Editing a nanobody against a DUF7344 domain-containing protein

The starting design is a nanobody whose three CDR loops all rest on its target, a DUF7344 domain-containing protein from Natrarchaeobius chitinivorans. Every structure here, and every gain, loss or tie, is a computational estimate rather than a measurement.

Target: MDAGLSTDEVLRLLSDARIRTIVTYLYDRPDATLEELAAIVATVEAARSSTIATPTDYERATVELYHSTLPRLDDHEFVSFDPDEGIVRATDVPPPVHALLGITDPQ

Starting design: QVQLVESGGGLVQPGGSLRLSCAASGFDISVFNVGWFRQDPGKEREFVAALRLLGSSAAYADSVKGRFTISRDNAKNTLYLQMNNPKPEDTAVYYCARSVEFPISPPPEEYDYWGQGTQVTVSS

This is the structural model for those sequences.
């Protein structure tokens, strides 16, 4: 079945740094909890700003992932998100997406 | 203070092996793309290999595929380049570098911190 994603939709999704971080993390670790992903997202965001993630940063990341980022990824079938259990599973992300992120070698 | 310090360079015979190390300080190596470049005198820096943040995905220049292996040890905050079966054309100064989240082999201008370099000389 064709996932139906346009090039514009993929580029719009991948413009979000949190989405890029989550897709990258799940490539080698296809099952994760909301808590794990929020910690990774907060850590990467803080590192980009040359800071260390605080408890407030972790709480904010959790809220954003639960209410926005993970539902978007689930809607586009990049992940399977169970909000009741807080479980996230990688799905069959199109190979060009992984290549664009530098996860797989396009060359 | 962000620092990258290369070591392990030196003279190696063709067909031998050498392992380069890049010790990182001031940042967590696992949350950046990190890579190796090399440069001959009078030439532009050339991409050798890179590791994607958060995982084990690697990219290699065609000239080193199958001979060189990039890896990292997150506990030691250190990046490695294992150079097997080196050839005289691998002679160069080797630099490690980091970049924020982009394609695993971005242009050199996308890397924000560089090491001082370590010389590798492959004799005949």
């Amino acid at each position: 079945m064709d996932a139906g994603l346009s090039t514009d939709e993929v580029l719009r999704l991948l413009s979000d740094a949190r989405i890029r971080t989550i897709v990258t993390y799940l490539y080698d670790r296809p099952d994760a909890t909301l808590e794990e992903l929020a910690a990774i997202v907060a850590t990467v965001e803080a590192a980009r700003s040359s800071t260390i993630a605080t408890p407030t940063d972790y709480e904010r990341a959790t809220v954003e992932l639960y209410h926005s980022t993970l539902p978007r990824l689930d809607d586009h079938e990049f992940v399977s998100f169970d909000p009741d259990e807080g479980i996230v599973r990688a799905t069959d992300v199109p190979p060009p997406v992984h290549a664009l992120l530098g996860i797989t070698d396009p060359q | 203070q962000v620092q990258l310090v290369e070591s392990g360079g030196g003279l190696v015979q063709p067909g031998g092996s050498l392992r380069l190390s890049c010790a990182a300080s001031g940042f967590d190596i696992s949350v950046f793309n990190v890579g190796w470049f090399r440069q001959d005198p009078g030439k532009e820096r050339e991409f050798v290999a890179a590791l994607r943040l958060l995982g084990s995905s690697a990219a290699y220049a065609d000239s080193v595929k199958g001979r060189f292996t990039i890896s990292r040890d997150n506990a030691k905050n250190t990046l490695y380049l294992q150079m097997n079966n080196p050839k005289p054309e691998d002679t160069a100064v080797y630099y490690c570098a980091r970049s924020v989240e982009f394609p695993i082999s971005p242009p050199p201008e996308e890397y924000d911190y560089w090491g001082q370099g370590t010389q590798v000389t492959v004799s005949s």

Numbering is sequential along each chain, not by an antibody scheme. In CDR1, Val31 and Phe32 lie against the target's helical Val44 and Ala47. In CDR2, Arg52 reaches target Thr24, Leu101 and Ile103, Leu54 nestles among target Tyr25, Ile40 and Val44, and Ser56 and Ser57 hydrogen-bond to target Asp28 and Ile103, respectively. In CDR3, Glu101 forms salt bridges with target Arg20 and Arg48, and Ile104 touches target Gly102. Framework Lys65 pairs with target Asp105.

Each design edits the current lead, initially this nanobody, and is compared with it.

1. Would the Arg52Asn variant be expected to outcompete the current lead for the target? Prediction: No, plausibly it would lose by a wide margin. In CDR2, Arg52 hydrogen-bonds to target Thr24 and the Leu101 backbone while lying against target Leu101 and Ile103. The variant cannot be placed reliably, but asparagine is probably too short to span these residues.

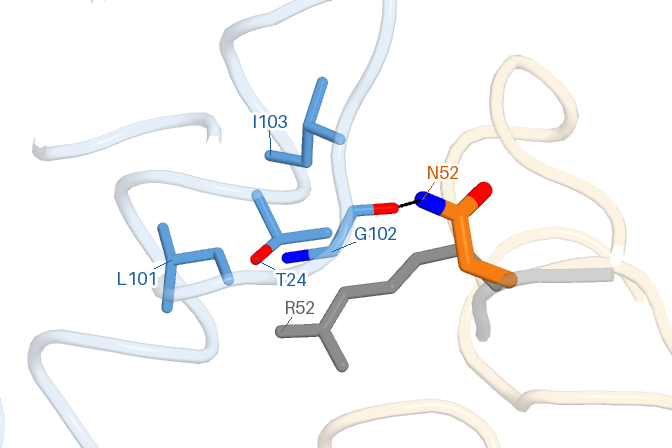
Arg52Asn near target Thr24, Leu101 and Ile103, with the old side chain gray, the new one orange and target residues blue. Throughout, dashed lines are the polar contacts of just the one model drawn; the text follows the consensus of the predictions, so the two can differ.

2. Is Ser56Thr expected to increase affinity for the target? Prediction: No; a decrease is expected. Ser56 in CDR2 holds target Asp28 through both backbone and side chain. Threonine keeps a hydroxyl, but its extra methyl may disturb that geometry; no dependable pose emerges to confirm it.

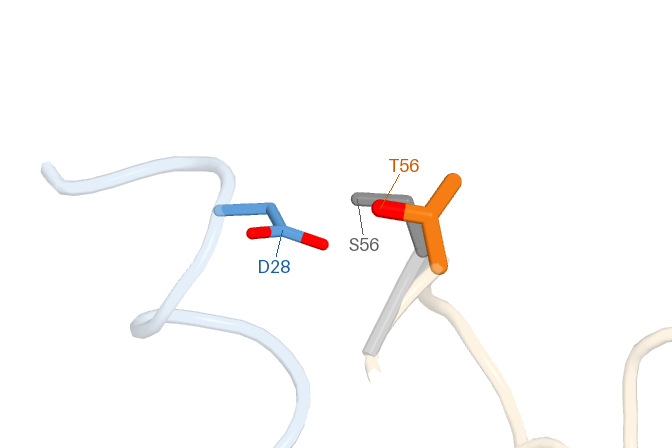
Ser56Thr beside target Asp28.

3. Should the Ile104Ser variant be considered a downgrade? Prediction: Yes, a large one. Ile104 in CDR3 rests on Gly102 in a target loop, and the variant's placement is uncertain. A small polar residue may forfeit hydrophobic cover or support for CDR3, though this contact alone hardly explains such a loss.

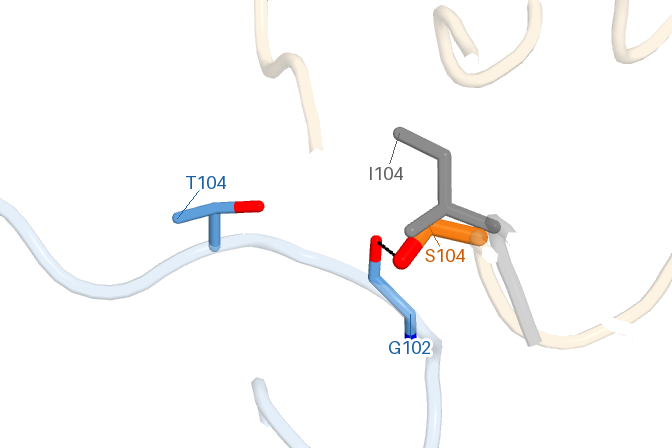
Ile104Ser near target Gly102 and Thr104.

4. Would the Ser57Arg variant be predicted to bind less well than the current lead? Prediction: Yes, less well. Ser57 in CDR2 touches target Ile103 and hydrogen-bonds to its backbone. Arginine yields no trustworthy pose, so we can only infer that a flexible, charged side chain suits this partly hydrophobic spot poorly.

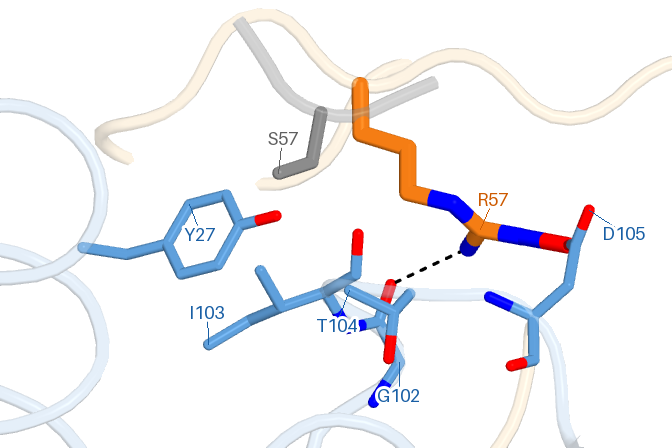
Ser57Arg near target Tyr27, Ile103 and Thr104.

5. Judge the Arg52Met variant: does modelled binding drop? Prediction: Yes, it drops, though less than with asparagine. Methionine offers a long chain but lacks arginine's charge and its hydrogen-bond donors for target Thr24 and Leu101. Although the pose is unresolved, this suggests that both reach and a polar tip matter.

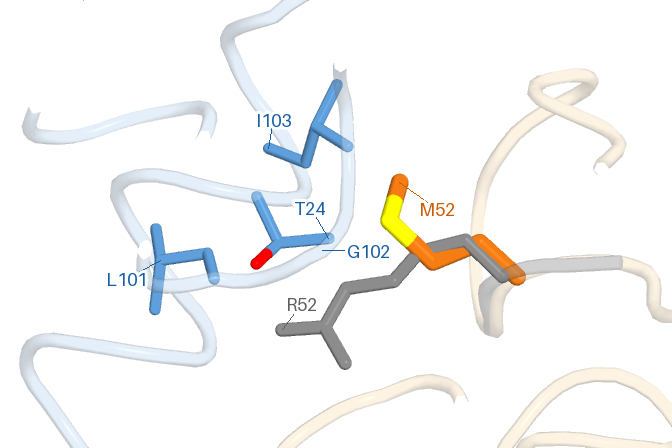
Arg52Met near target Thr24, Leu101 and Ile103.

6. Do Leu53Tyr and Val100Asp together weaken the modelled interaction? Prediction: No, it tightens. In CDR2, Leu53 only grazes target Thr24, whereas tyrosine lies against target Thr24 and Val44 and hydrogen-bonds to Thr21. In CDR3, Val100 has no lasting contact, whereas aspartate meets the oppositely charged target Arg48. That arginine gains a hydrogen bond from the binder's Val31 backbone and loses its salt bridge to binder Glu101. Either edit could contribute, and both enter the current lead.

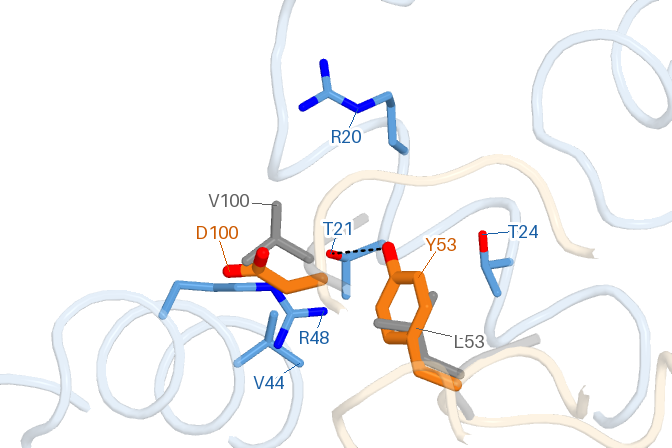
Leu53Tyr and Val100Asp with target Thr21, Thr24, Val44 and Arg48.

7. Would a design with Phe32Leu, Tyr53Leu, Ser56Asn and Ile104Val be expected to outcompete the current lead? Prediction: No, plausibly it would lose. Phe32 covers target Ala47 and Arg48, Tyr53 bonds to target Thr21, Ser56 holds target Asp28, and Ile104 now just brushes target Gly102. Removing two aromatic rings may cost packing, but with four edits and no settled pose, we cannot assign blame.

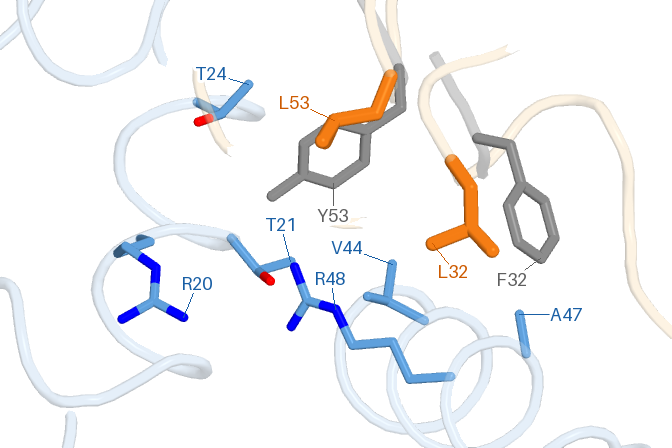
Tyr53Leu and Phe32Leu near target Thr21, Thr24, Ala47 and Arg48.

8. Is Leu54Thr expected to increase affinity? Prediction: No; a large decrease is expected. Leu54 in CDR2 sits against target Ile40 and Val44, with its backbone bonded to target Arg29. The variant has no convincing placement; shorter, more polar threonine probably underfills this hydrophobic patch.

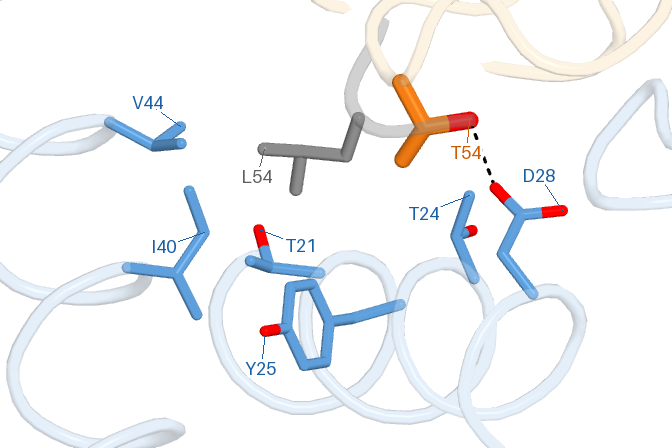
Leu54Thr near target Tyr25, Ile40 and Val44.

9. We would like to know whether Val31Leu is a downgrade. Prediction: No, an upgrade. This CDR1 residue trades contact with target Val44 for Thr43 and Ala47, keeping its backbone hydrogen bond to target Arg48. Leucine's extra reach seems to fit the helix surface, even though binder Arg52 stops packing against target Leu101. Leu31 is carried forward.

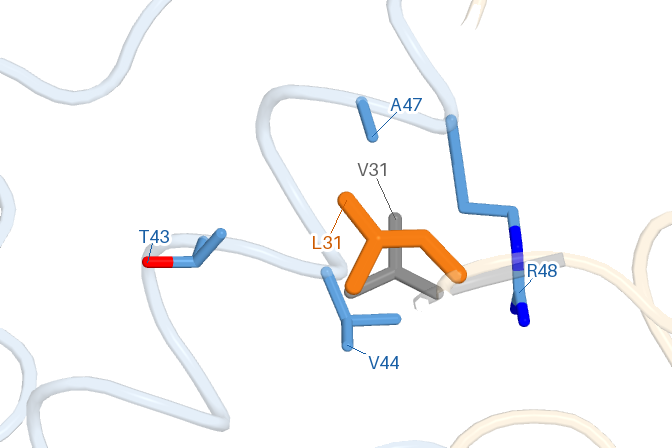
Val31Leu with target Thr43, Val44, Ala47 and Arg48.

10. Would the Leu54Phe variant be predicted to bind less well? Prediction: Yes, much less well. The ring keeps leucine's contacts with target Ile40 and Val44 and adds Thr21, Thr24 and Tyr25, with a backbone bond to target Arg29. However, binder Leu31 loses target Thr43, Ala47 and Arg48. The extra bulk may lever CDR1 away, so local gains can cost contacts elsewhere.

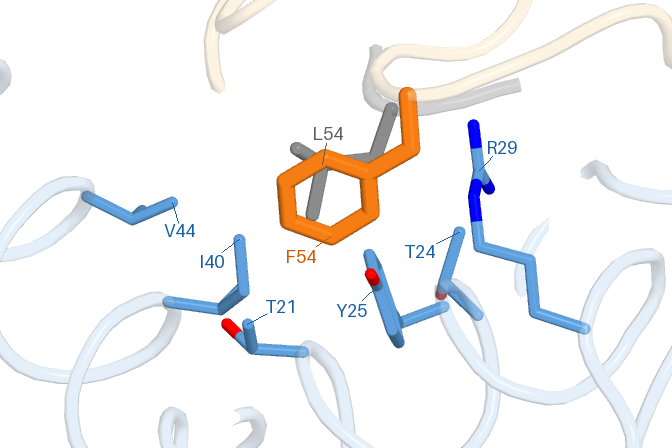
Leu54Phe among target Thr21, Thr24, Tyr25, Ile40 and Val44.

11. Judge the Pro103Gln variant: does modelled binding drop? Prediction: No, it climbs. Pro103 in CDR3 skims target Leu100, and glutamine makes no persistent contact. Elsewhere, binder Leu54 regains target Tyr25 and binder Ile104 regains target Gly102. The benefit looks indirect, perhaps because removing proline's ring lets the loop settle. Gln103 joins the current lead.

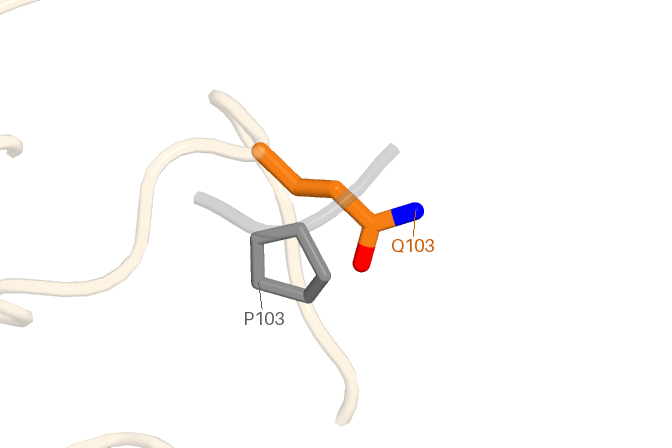
Pro103Gln, with no target residue close enough to be drawn.

12. Does Tyr53Phe weaken the modelled interaction? Prediction: Yes, greatly. Without the hydroxyl, the bond to target Thr21 disappears and the ring only grazes target Thr24 and Val44. Binder Ser57 recovers its bond to the target's Ile103 backbone, but binder Phe102 and Ile104 lose target Leu100 and Gly102, respectively. The hydroxyl apparently helps seat the ring here.

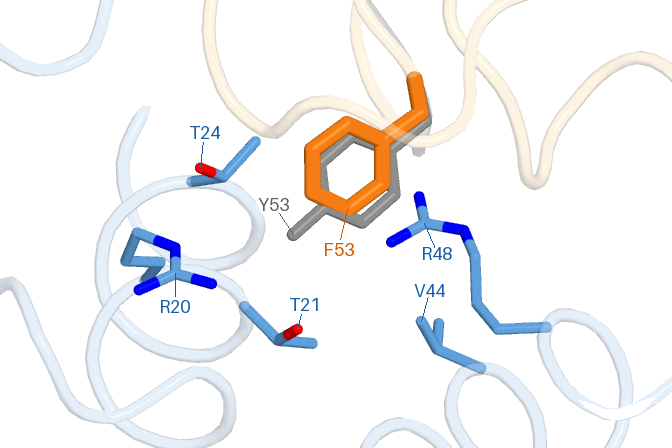
Tyr53Phe near target Thr21, Thr24 and Val44.

13. Would the Tyr53Gln variant be expected to outcompete the current lead? Prediction: No, plausibly it would lose heavily. Glutamine can form hydrogen bonds, but has neither tyrosine's reach toward target Thr21 nor its flat face for target Thr24 and Val44. Its pose remains undetermined, and polarity alone seems insufficient.

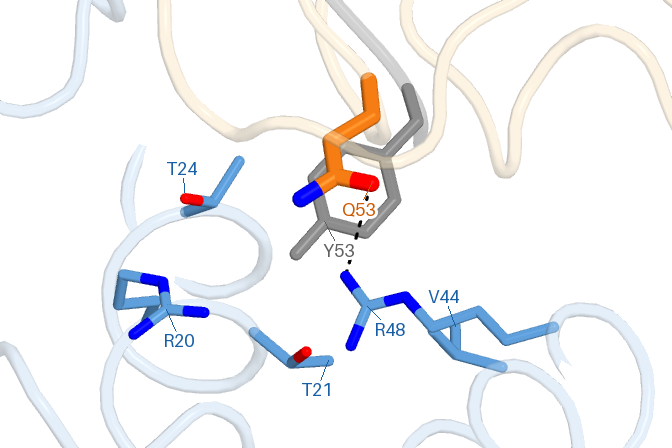
Tyr53Gln near target Thr21, Thr24 and Val44.

14. Is Tyr53Leu alone expected to increase affinity? Prediction: No; a large decrease is expected. The original leucine gives up target Thr21 and Val44 and only brushes Thr24 and Arg48, while binder Ile104 leaves target Gly102. This reversal isolates tyrosine's value in the current lead, though it does not test Asp100.

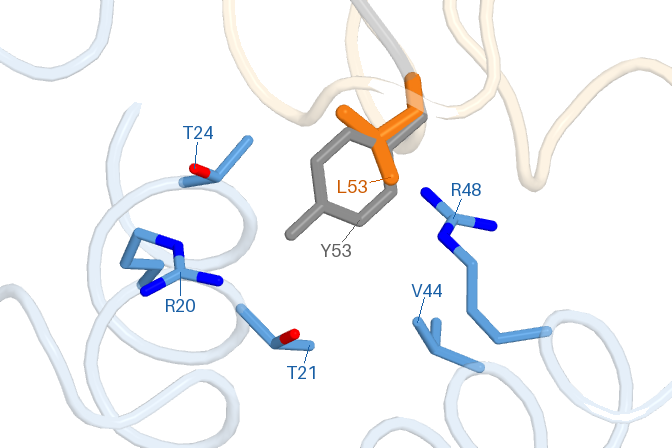
Tyr53Leu near target Thr21, Thr24, Val44 and Arg48.

15. Should Tyr53Val be considered a downgrade? Prediction: Yes, a severe one. Valine loses tyrosine's contacts, scarcely reaching target Thr24 and Arg48. Binder Phe102 shifts from target Leu100 and Leu101 to Thr21, Thr24 and Arg48, apparently moving toward the vacated space without making up the loss.

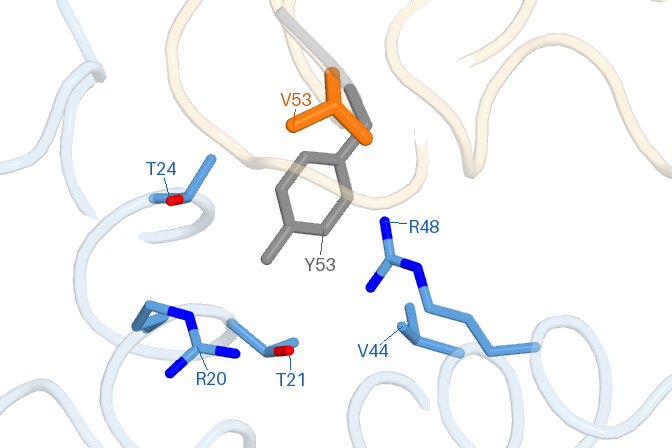
Tyr53Val near target Thr21, Thr24 and Arg48.

16. Would a design with Tyr53Arg, Gly55Ser, Ser56Met and Ile104Val be predicted to bind less well? Prediction: Yes, far less well. Of tyrosine's partners, Arg53 keeps only target Thr24. Ser55 gains a hydrogen bond to target Asp28, Met56 retains the backbone bond to it, and Val104 loosens on target Gly102. Binder Asp100 gains a salt bridge to target Arg48, but binder Leu31 loses its contacts. Removing tyrosine is a plausible cause, though it is not isolated here.

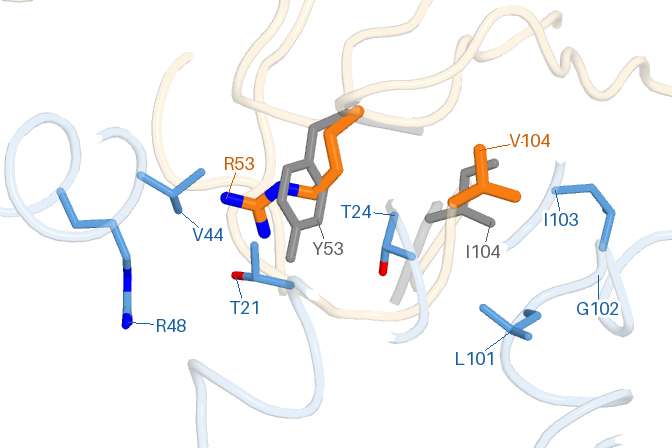
Tyr53Arg and Ile104Val near target Thr24, Val44, Gly102 and Ile103.

17. Judge the design with Ser56Asn, Ser57Met, Asp100Glu and Ile104Tyr: does modelled binding drop? Prediction: Yes, it drops. Asn56 lets go of target Asp28, while Met57 adds target Thr24 and Tyr27 to Ile103. Glu100 keeps aspartate's contacts with target Arg48, and Tyr104 moves from target Gly102 to Leu100. Binder Lys65 and Glu101 recover salt bridges, but binder Phe102 loses target Arg20, Leu100 and Leu101. The losses may outweigh the gains, though no single edit can be blamed.

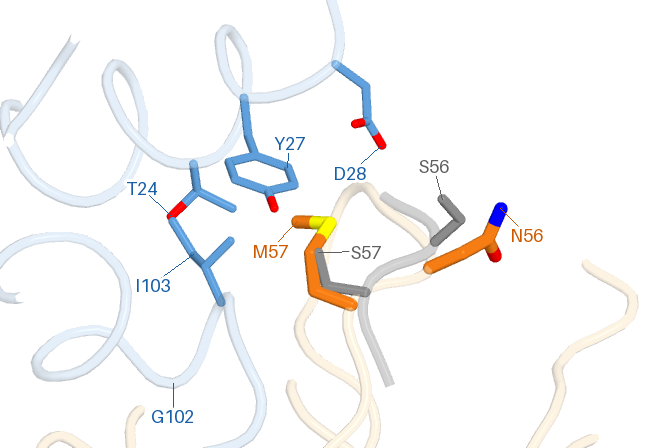
Ser57Met and Ser56Asn near target Thr24, Tyr27, Asp28 and Ile103.

18. Do Arg52Lys, Ser57Trp, Ile104Val and Pro107Arg together weaken the modelled interaction? Prediction: No, it tightens. Lys52, still long and positive, keeps target Thr24 and Ile103 but not Leu101. Where serine touches only target Ile103, Trp57 spreads across Tyr27, Ile103 and Thr104 and bonds to the Ile103 backbone. In CDR3, Val104 releases target Gly102, which binder Gln103 picks up, and position 107 stays out of steady contact. Binder Tyr53 loses target Thr21 and Val44, and binder Phe102 loses target Leu100. Tryptophan's broad face could explain the gain, but credit belongs to the group, and all four are kept.

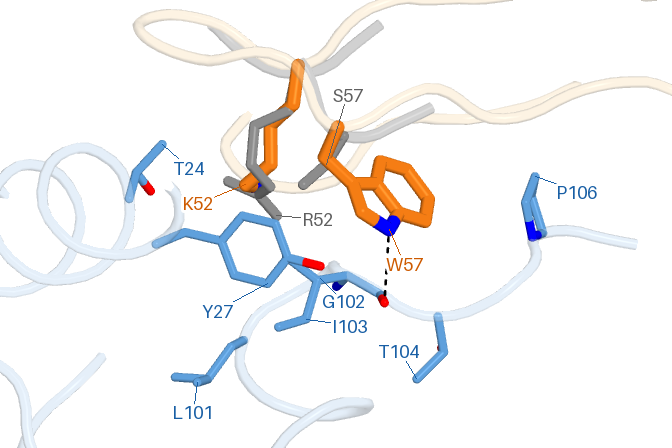
Arg52Lys and Ser57Trp with target Thr24, Tyr27, Ile103 and Thr104.

19. Would the Gly55Asn variant be expected to outcompete the current lead? Prediction: Plausibly not; they look evenly matched. Gly55 in CDR2 just grazes target Asp28, whereas asparagine bonds to the target's Thr24 backbone and touches its Tyr27. The cost of desolvating the amide or replacing flexible glycine may cancel these gains. Gly55 stays.

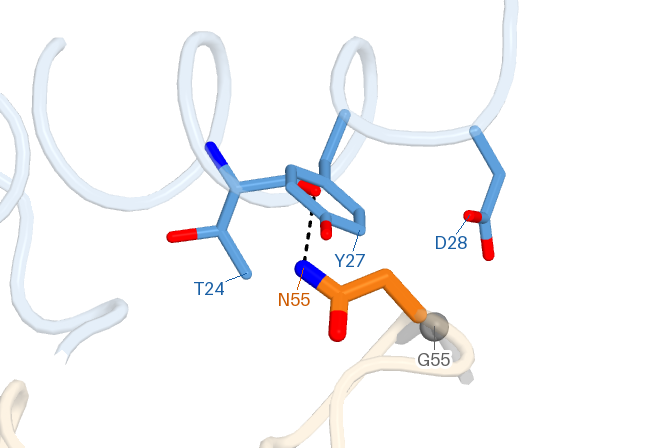
Gly55Asn near target Thr24, Tyr27 and Asp28.

The best design overall is design 18, carrying Val31Leu, Arg52Lys, Leu53Tyr, Ser57Trp, Val100Asp, Pro103Gln, Ile104Val and Pro107Arg. It is predicted to bind far better than the start, with a confidently modelled interface.

Final design: QVQLVESGGGLVQPGGSLRLSCAASGFDISLFNVGWFRQDPGKEREFVAALKYLGSWAAYADSVKGRFTISRDNAKNTLYLQMNNPKPEDTAVYYCARSDEFQVSPRPEEYDYWGQGTQVTVSS

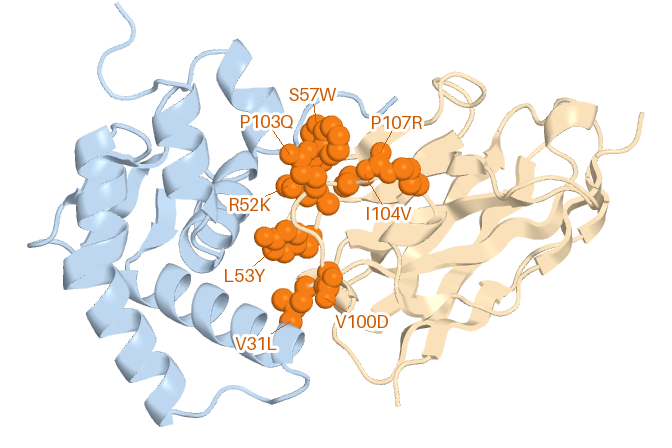
The whole final complex, with the target pale blue, the binder pale orange and side chains that differ from the start as orange spheres.

What does this target want from a binder? The predictions favor an interface centered on CDR2. Binder position 54 suits leucine against target Tyr25, Ile40 and Val44. Position 53 favors tyrosine over every replacement tried, although the final design keeps only its contact with target Thr24, so the Thr21 bond may not be the whole reason. Position 52 seems to need a long, positive side chain, and 56 favors serine beside target Asp28. Position 57 accommodates tryptophan over target Tyr27 and Ile103, though that edit is never tested alone.

On the flanks, the predictions favor leucine at binder position 31, against target Thr43 and Ala47, and glutamine over proline at 103. The final interface also places binder Phe32 and Asp100 on target Arg48, and binder Phe102 on target Leu14, Arg20 and Leu101.

The predictions argue against threonine or phenylalanine at binder position 54, asparagine or methionine at 52, threonine at 56, arginine at 57 and serine at 104, where valine appears tolerable. They also warn against adding contacts at one position while unseating CDR1 or CDR3.